# Shaping a nanobody against a mosquito gd N-terminal domain

The target is a serine protease gd N-terminal domain-containing protein from the Anopheles gambiae species complex, and the sequence used here may be just one domain of it.

Target sequence: MDNNTKQPFGYVKLQGLRAYQAITLQIDMRIAAIVRKNNVGSISLYKSTSQTVRDIKKNKPAWYRVNFPYKNILPSVVAIRVNGRTICAGRRASNTESSISLQHTIYPSV

Starting nanobody (VHH): EVQLVESGGGLVQPGGSLRLSCAASGRTFSIKKMAWFRQAPGQEREFVAGIIVVIEFTLYADSVRGRFTNSRDNSKNTLYLQMNSLRAEDTAVYYCAAGVGRDGFDLVDSSDFDYWGQGTLVTVSS

The predicted pose of the binder on its target:
Amino acid sequence: MDNNTKQPFGYVKLQGLRAYQAITLQIDMRIAAIVRKNNVGSISLYKSTSQTVRDIKKNKPAWYRVNFPYKNILPSVVAIRVNGRTICAGRRASNTESSISLQHTIYPSV
Amino acid sequence: EVQLVESGGGLVQPGGSLRLSCAASGRTFSIKKMAWFRQAPGQEREFVAGIIVVIEFTLYADSVRGRFTNSRDNSKNTLYLQMNSLRAEDTAVYYCAAGVGRDGFDLVDSSDFDYWGQGTLVTVSS
Repeated sequence: MDNNTKQPFGYVKLQGLRAYQAITLQIDMRIAAIVRKNNVGSISLYKSTSQTVRDIKKNKPAWYRVNFPYKNILPSVVAIRVNGRTICAGRRASNTESSISLQHTIYPSV
Repeated sequence: EVQLVESGGGLVQPGGSLRLSCAASGRTFSIKKMAWFRQAPGQEREFVAGIIVVIEFTLYADSVRGRFTNSRDNSKNTLYLQMNSLRAEDTAVYYCAAGVGRDGFDLVDSSDFDYWGQGTLVTVSS
């Protein structure tokens, strides 16, 4: 959670999800900075879990917030995966870059 | 063979709002990412906001976070930038960019974008 609660640094929209299984979103990223702490950012839902599951059952997207603790630099995407399936992949971190991995799982009630 | 046309720039008072549009045409299926950059006189082009098309992953520069909203209309291949609470330091030529390359998921480095619009001038002054 950043000091500015007005808007997250980014967001993700996922379409075509099925609500009867757990849904894990994983975003692997790289950043041209030294990252020395375990708090490298977060993924959270825009709506409550129950509202998001209801949306998914109606073929509506799930919306996620993506926040980073960095002030003057943004990470770049290395890969995005949903339930282990790669949605997109790009260049891996170089020797001068740090790797970041963020993950969120929706656990449907039923 | 992607063409980008920006519109919506103009003169606005501090605290005001503008909405920029970037219409993409040509081989738009190949677009993997789109972004807005801006350039003030005597400065290098800087990242403002960008989006990865396939999953609509959106990022913002810290200087515009909370004031600007980036959005895309998939049916029209158009990227929008809603700019609110404008400040004098937002004065710049705003450029739309699109990337189609194999490293097409980097949003912040202008050298990773293949196609550029001509730019639209935004002036924030009283």

The site is built from target strand residues F9 through L14, I27, R30, S76, V77, I80 and I87 through A89, flanked by loop residues including F68, K71, L74 and P75. The nanobody's CDR2 and adjoining framework pair with the F9 to K13 stretch through backbone hydrogen bonds, while CDR3 lies near R30 and C88. Numbering runs sequentially along each chain rather than following an antibody scheme.

All structures and outcomes here are computational predictions, assessed at the interface, and none is a measurement. Each round changes the best design so far and is compared with it. The residues being changed always belong to the binder.

## 1. E56D

E56, in CDR2, packs against target K13 and forms a salt bridge with it. With aspartate here, the modelled interface deteriorates sharply, and no reliable pose emerges. The charge is preserved but the side chain is one methylene shorter, so reach probably matters. E56 stays.

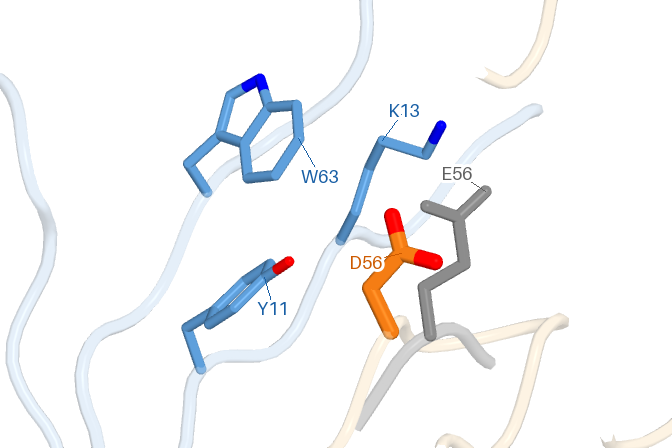
E56D near target Y11, K13 and W63, with the old side chain in gray, the new one in orange and target residues in blue. The close-ups each come from a single predicted structure, whose polar contacts are dashed; the text goes by what most predictions agree on, which may be fewer bonds.

## 2. T58N and L59Y

In CDR2, T58 packs on target Y11 and shares a backbone hydrogen bond with it, while L59 rests on target F68. The pair of changes is predicted to be deleterious and is dropped.

N58 keeps the backbone bond but loses the packing. Y59 retains F68 and adds packing and a hydrogen bond to the backbone of target P75, and binder F57 picks up target G10. However, binder Y60 loses its backbone bond to target F9. Weaker strand pairing may outweigh the gains, though neither change can be singled out.

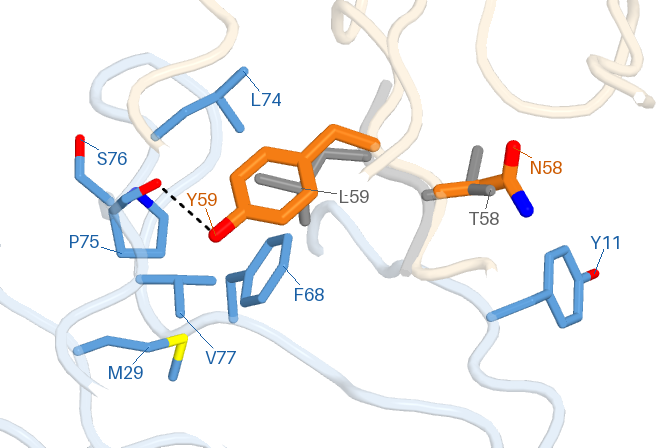
T58N and L59Y with target Y11, F68, L74 and P75.

## 3. E56M

This round puts a long, uncharged side chain in place of the glutamate that pairs with target K13. The variant is predicted to bind worse. M56 still packs on K13, and binder Y60 gains packing on target F9, but the salt bridge is gone. Taken with the aspartate result, this suggests that the position needs both length and negative charge, so glutamate remains.

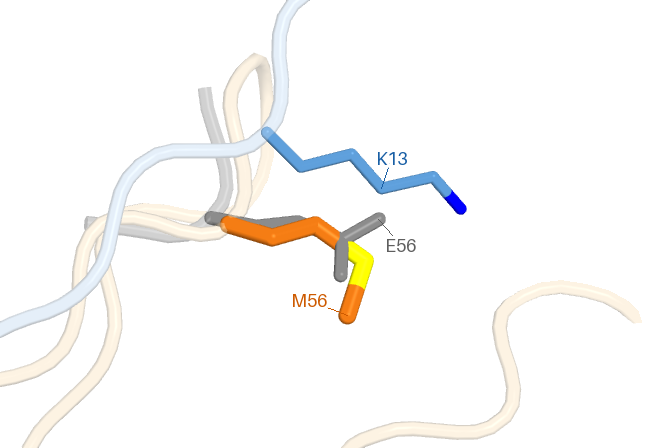
E56M beside target K13.

## 4. F57W

F57, in CDR2, sits among target V12, I27, V66, V77 and I80, a thoroughly hydrophobic pocket. On changing it to tryptophan, the modelled interaction gets much weaker, and the binder cannot be placed with confidence. The indole is probably too large or the wrong shape for the space a phenyl ring fills. F57 is retained.

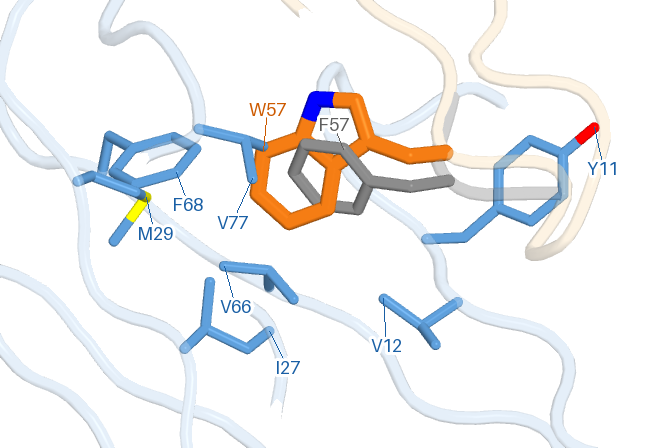
F57W among target V12, I27, V66, F68 and V77.

## 5. F57M and F105G

Methionine replaces the ring in that same pocket, and glycine replaces CDR3's F105, which packs on target C88 and A89. Together they are predicted to be very harmful, leaving no dependable pose. Stripping aromatic surface from two hydrophobic contacts is a plausible cause, but their shares cannot be separated. Neither change is kept.

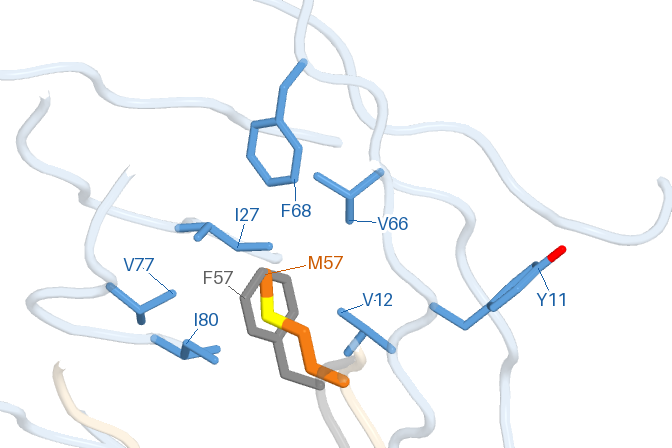
F57M with target V12, I27, V66, V77 and I80.

## 6. I55L and D106I

I55, in CDR2, packs on target L14, I80 and I87 and makes a backbone hydrogen bond with K13. D106, in CDR3, forms a salt bridge with target R30 and touches S76. This variant is predicted to bind far worse and is set aside, with its placement unresolved. Isoleucine cannot pair with an arginine, and leucine moves the branch point at position 55, so either could be responsible.

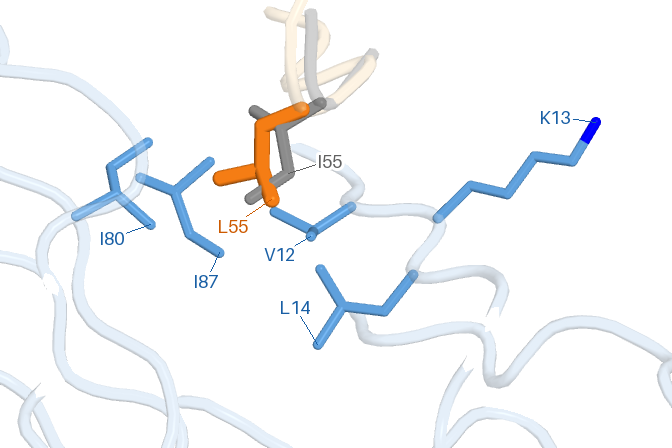
I55L with target V12, K13, L14, I80 and I87.

## 7. F105M and D106Y

Both changes fall in CDR3, at the ring on target C88 and A89 and the acid paired with R30. The modelled interface deteriorates severely, and the pair is discarded. There is no trustworthy pose to inspect, but giving up a flat packing surface and a charge together could explain the result.

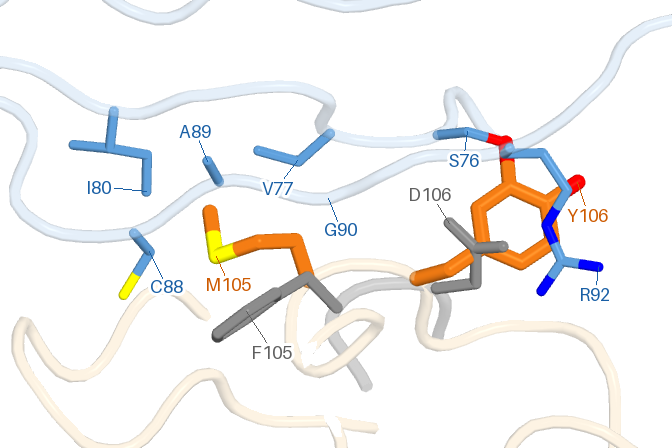
F105M and D106Y near target S76, V77, C88, A89 and G90.

## 8. D106Y

Here the aspartate that contacts target R30 and S76 becomes tyrosine, with F105 left in place. The change is predicted to be strongly deleterious, again without a credible pose, so D106 stays. Loss of the salt bridge, perhaps compounded by bulk, is the likely reason. This change alone is enough to account for round 7, which therefore says little about methionine at position 105.

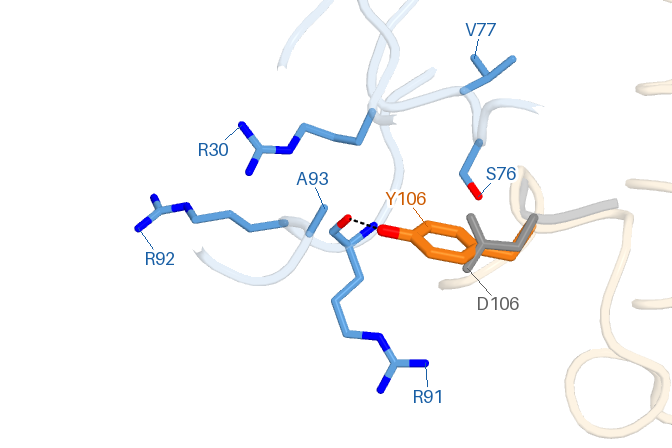
D106Y near target R30, S76, V77, R91 and R92.

## 9. L59W

L59, the contact with target F68, becomes tryptophan. The modelled interaction gets far weaker, and the complex has no well-defined arrangement. A large rigid ring may crowd the neighboring strand pairing, which would also fit the backbone bond lost in the tyrosine-containing variant. The change is not adopted.

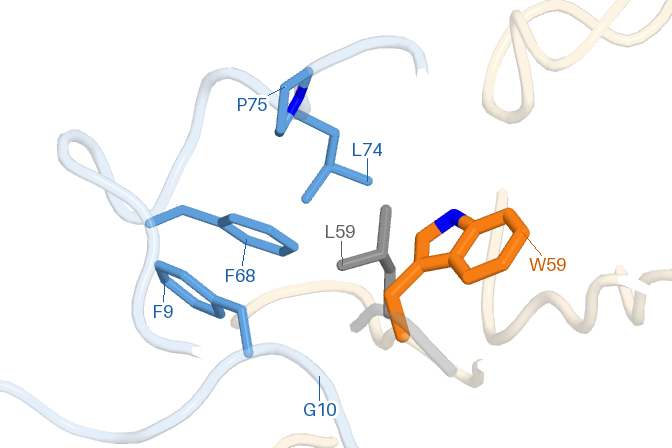
L59W with target F9, G10, F68, L74 and P75.

## 10. L59N

The same leucine on target F68 now becomes asparagine, similar in size but polar. This is predicted to be very harmful, and no convincing pose is found. An amide is probably a poor partner for the nonpolar surface here, so hydrophobic character seems to matter as well as size. Leucine remains.

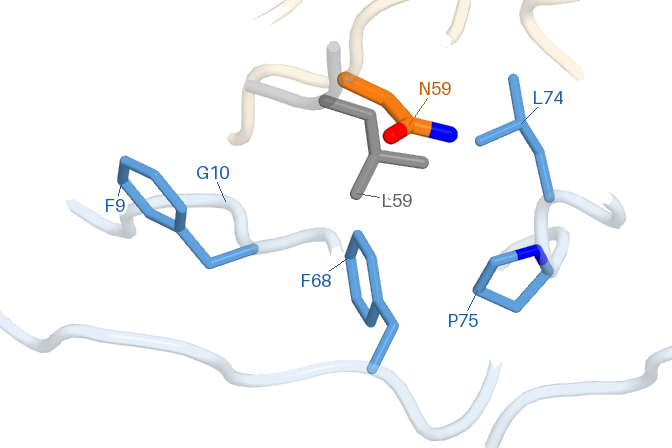
L59N with target F9, G10, F68, L74 and P75.

## 11. F57G and F105D

F57 loses the side chain that fills the pocket around target V12 and I27, while F105, on target C88 and A89, becomes an acid. The variant is predicted to bind much worse and cannot be reliably positioned. An empty pocket and a charge against a nonpolar patch are both plausible liabilities, and neither change goes forward.

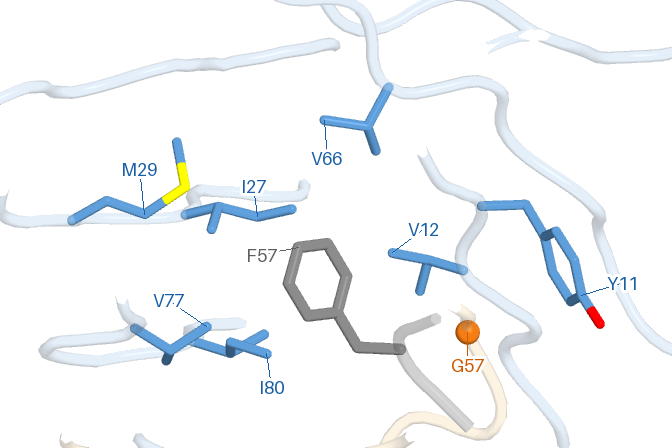
F57G, with the variant laid onto the earlier design's pose, among target V12, I27, V66, V77 and I80.

## 12. T58I and F105Y

T58, which packs and backbone-pairs with target Y11, becomes isoleucine, and F105, on target C88 and A89, gains a hydroxyl. The modelled interface improves, making this the best design so far.

I58 keeps the backbone bond, though not the packing, and Y105 keeps both of its predecessor's contacts. Binder L59 now also reaches target L74, while I55 loses its backbone bond to K13 and F57 loses V66. These contacts do not clearly explain the gain. Isoleucine's beta branching suits a strand and tyrosine preserves the ring, but the credit cannot be assigned to either.

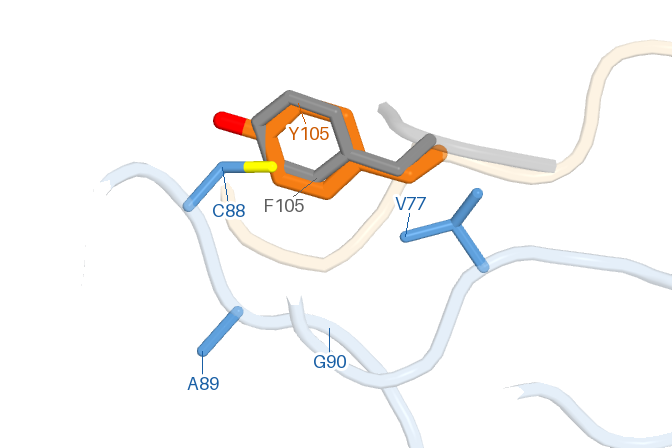
F105Y with target V77, C88, A89 and G90.

## 13. F57V and L59I

F57 now packs on target V12, I27, V77 and I80, and L59 on F68 and L74. With both changed to beta-branched residues, the modelled interaction gets much weaker, and the pair is dropped.

V57 reaches only V12, I59 keeps only F68, and binder R65 loses its hydrogen bond to the backbone of target Q7. The underfilled pocket looks like the larger problem, although the two changes are not tested separately.

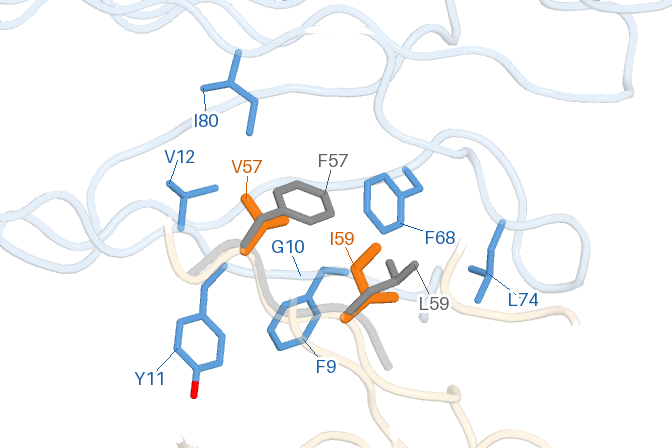
F57V and L59I with target F9, Y11, V12, F68, L74 and I80.

## 14. D103G

D103, in CDR3, only grazes target R91. Changing it to glycine is predicted to be beneficial, and G103 joins I58 and Y105 in the best design so far.

The glycine makes no persistent target contact. Binder R65 stops packing on target Q7, and D106 loses its packing and hydrogen bond with S76 while keeping R30. The contacts therefore do not account for the improvement. Glycine may let the loop adopt a more comfortable backbone conformation, but that is conjecture.

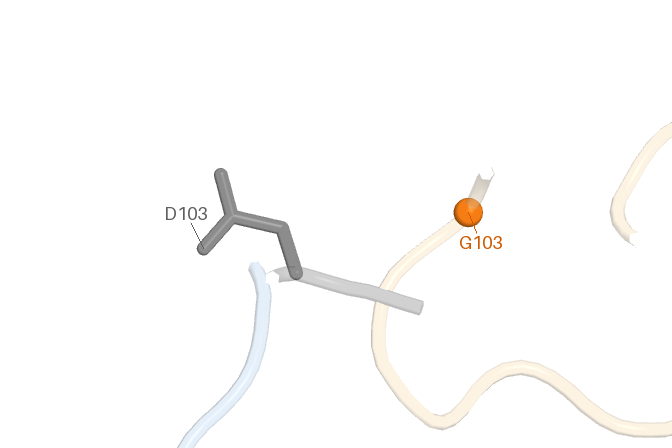
D103G, with the old binder laid onto the new pose and no target residue close enough to be drawn.

## 15. F57M and I58T

Methionine replaces F57 among target V12, I27, V77 and I80, and I58, backbone-paired with Y11, reverts to threonine. The combination is predicted to be strongly deleterious and is not kept.

M57 touches V12, I27, F68 and V77 but misses I80, and T58 keeps the Y11 bond. Binder I55 and D106 regain their hydrogen bonds to target K13 and S76, yet L59 loses L74 and Y60 loses its backbone bond to F9. A flexible chain may brace the pocket less well than a ring, though the reversion could also contribute.

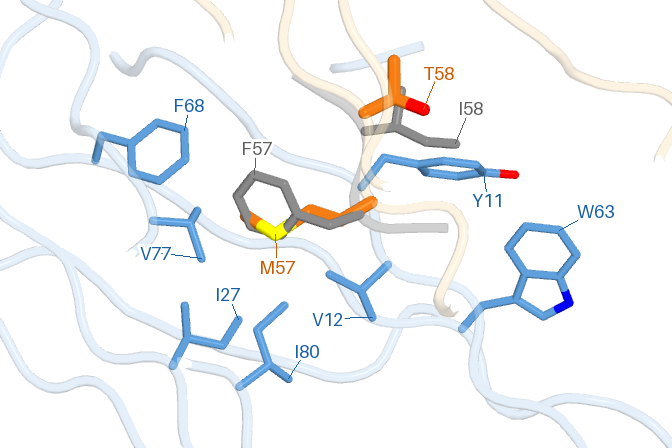
F57M and I58T with target Y11, V12, I27, F68, V77 and I80.

## 16. Y105G and D106P

Y105 covers target C88 and A89, and D106 holds the salt bridge to R30. With glycine and proline in their places, the modelled interface deteriorates drastically and no settled pose remains. Both side-chain interactions become impossible, and proline may also distort the loop. The previous residues stay.

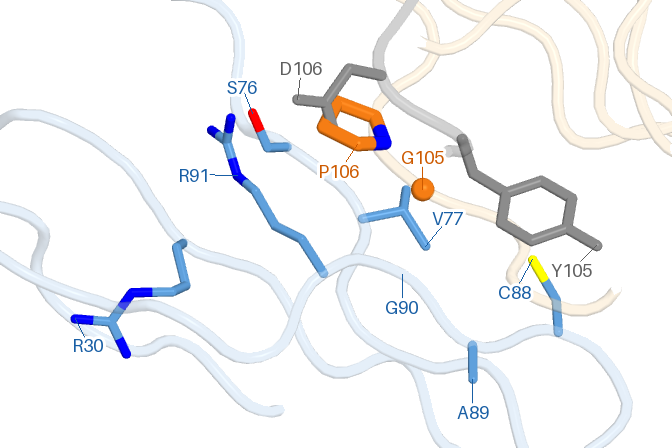
Y105G and D106P near target R30, S76, C88, A89 and R91.

## 17. I52L

I52, in CDR2, packs on target V77. Its isomer leucine is predicted to bind far worse and is not carried forward. L52 only brushes V77, I80 and C88, and binder D106's renewed packing on target S76 does not compensate. Moving the branch one carbon outward apparently trades one snug contact for several loose ones.

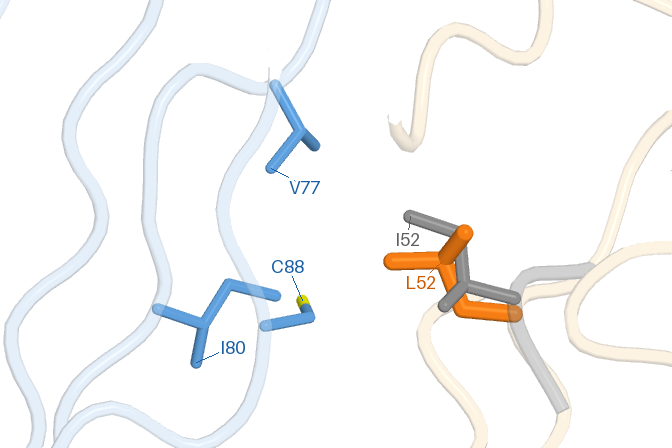
I52L with target V77, I80 and C88.

## 18. F57V and I58V

Valine replaces both F57, in the pocket formed by target V12, I27, V77 and I80, and I58, which pairs with Y11. The modelled interaction gets far weaker, the binder's position is uncertain, and the changes are dropped. Valine's short reach at position 57 in round 13 makes it the likelier cause, but I58V is not isolated.

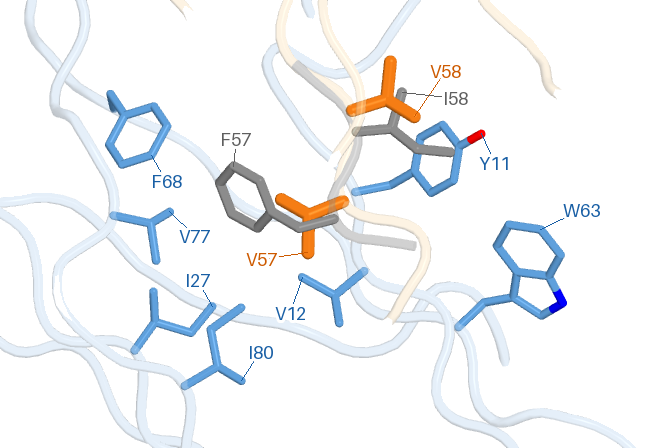
F57V and I58V with target Y11, V12, I27, V77 and I80.

## The resulting design

The best design overall comes from round 14 and carries T58I, D103G and F105Y. It is predicted to bind far better than the start, although its modelled interface is only moderately confident.

Final sequence: EVQLVESGGGLVQPGGSLRLSCAASGRTFSIKKMAWFRQAPGQEREFVAGIIVVIEFILYADSVRGRFTNSRDNSKNTLYLQMNSLRAEDTAVYYCAAGVGRGGYDLVDSSDFDYWGQGTLVTVSS

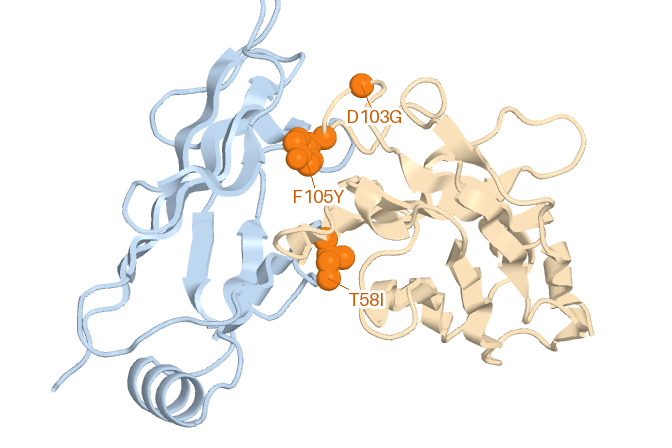
The whole final complex, with the target in pale blue, the binder in pale orange and the side chains that differ from the start as orange spheres.

## What this target wants

The predictions favor a binder strand that pairs with target F9 and Y11 through the backbones of positions 60 and 58, with closely fitted hydrophobic side chains alongside. Phenylalanine is preferred at 57, in the pocket of target V12, I27, V77 and I80; every variant replacing it fares much worse, although only tryptophan is tested alone. Isoleucine suits 52, against target V77, and leucine suits 59, against F68 and L74. Binder I55 covers target V12, L14, I80 and I87, while framework residues F47, D62 and R65 add contacts that are not tested.

Two acids are favored: a full-length glutamate at 56 for target K13, and aspartate at 106 for target R30. An aromatic ring at 105 fits over target C88 and A89, with Y105 and I58 supported as a pair. Glycine is preferred to aspartate at the peripheral position 103.

The predictions argue against shortening or neutralizing E56, removing the charge at 106, resizing F57, and placing tryptophan or a polar amide at 59. Even isoleucine and leucine are not interchangeable at 52, so matching the shape of this surface appears to matter as much as matching its chemistry.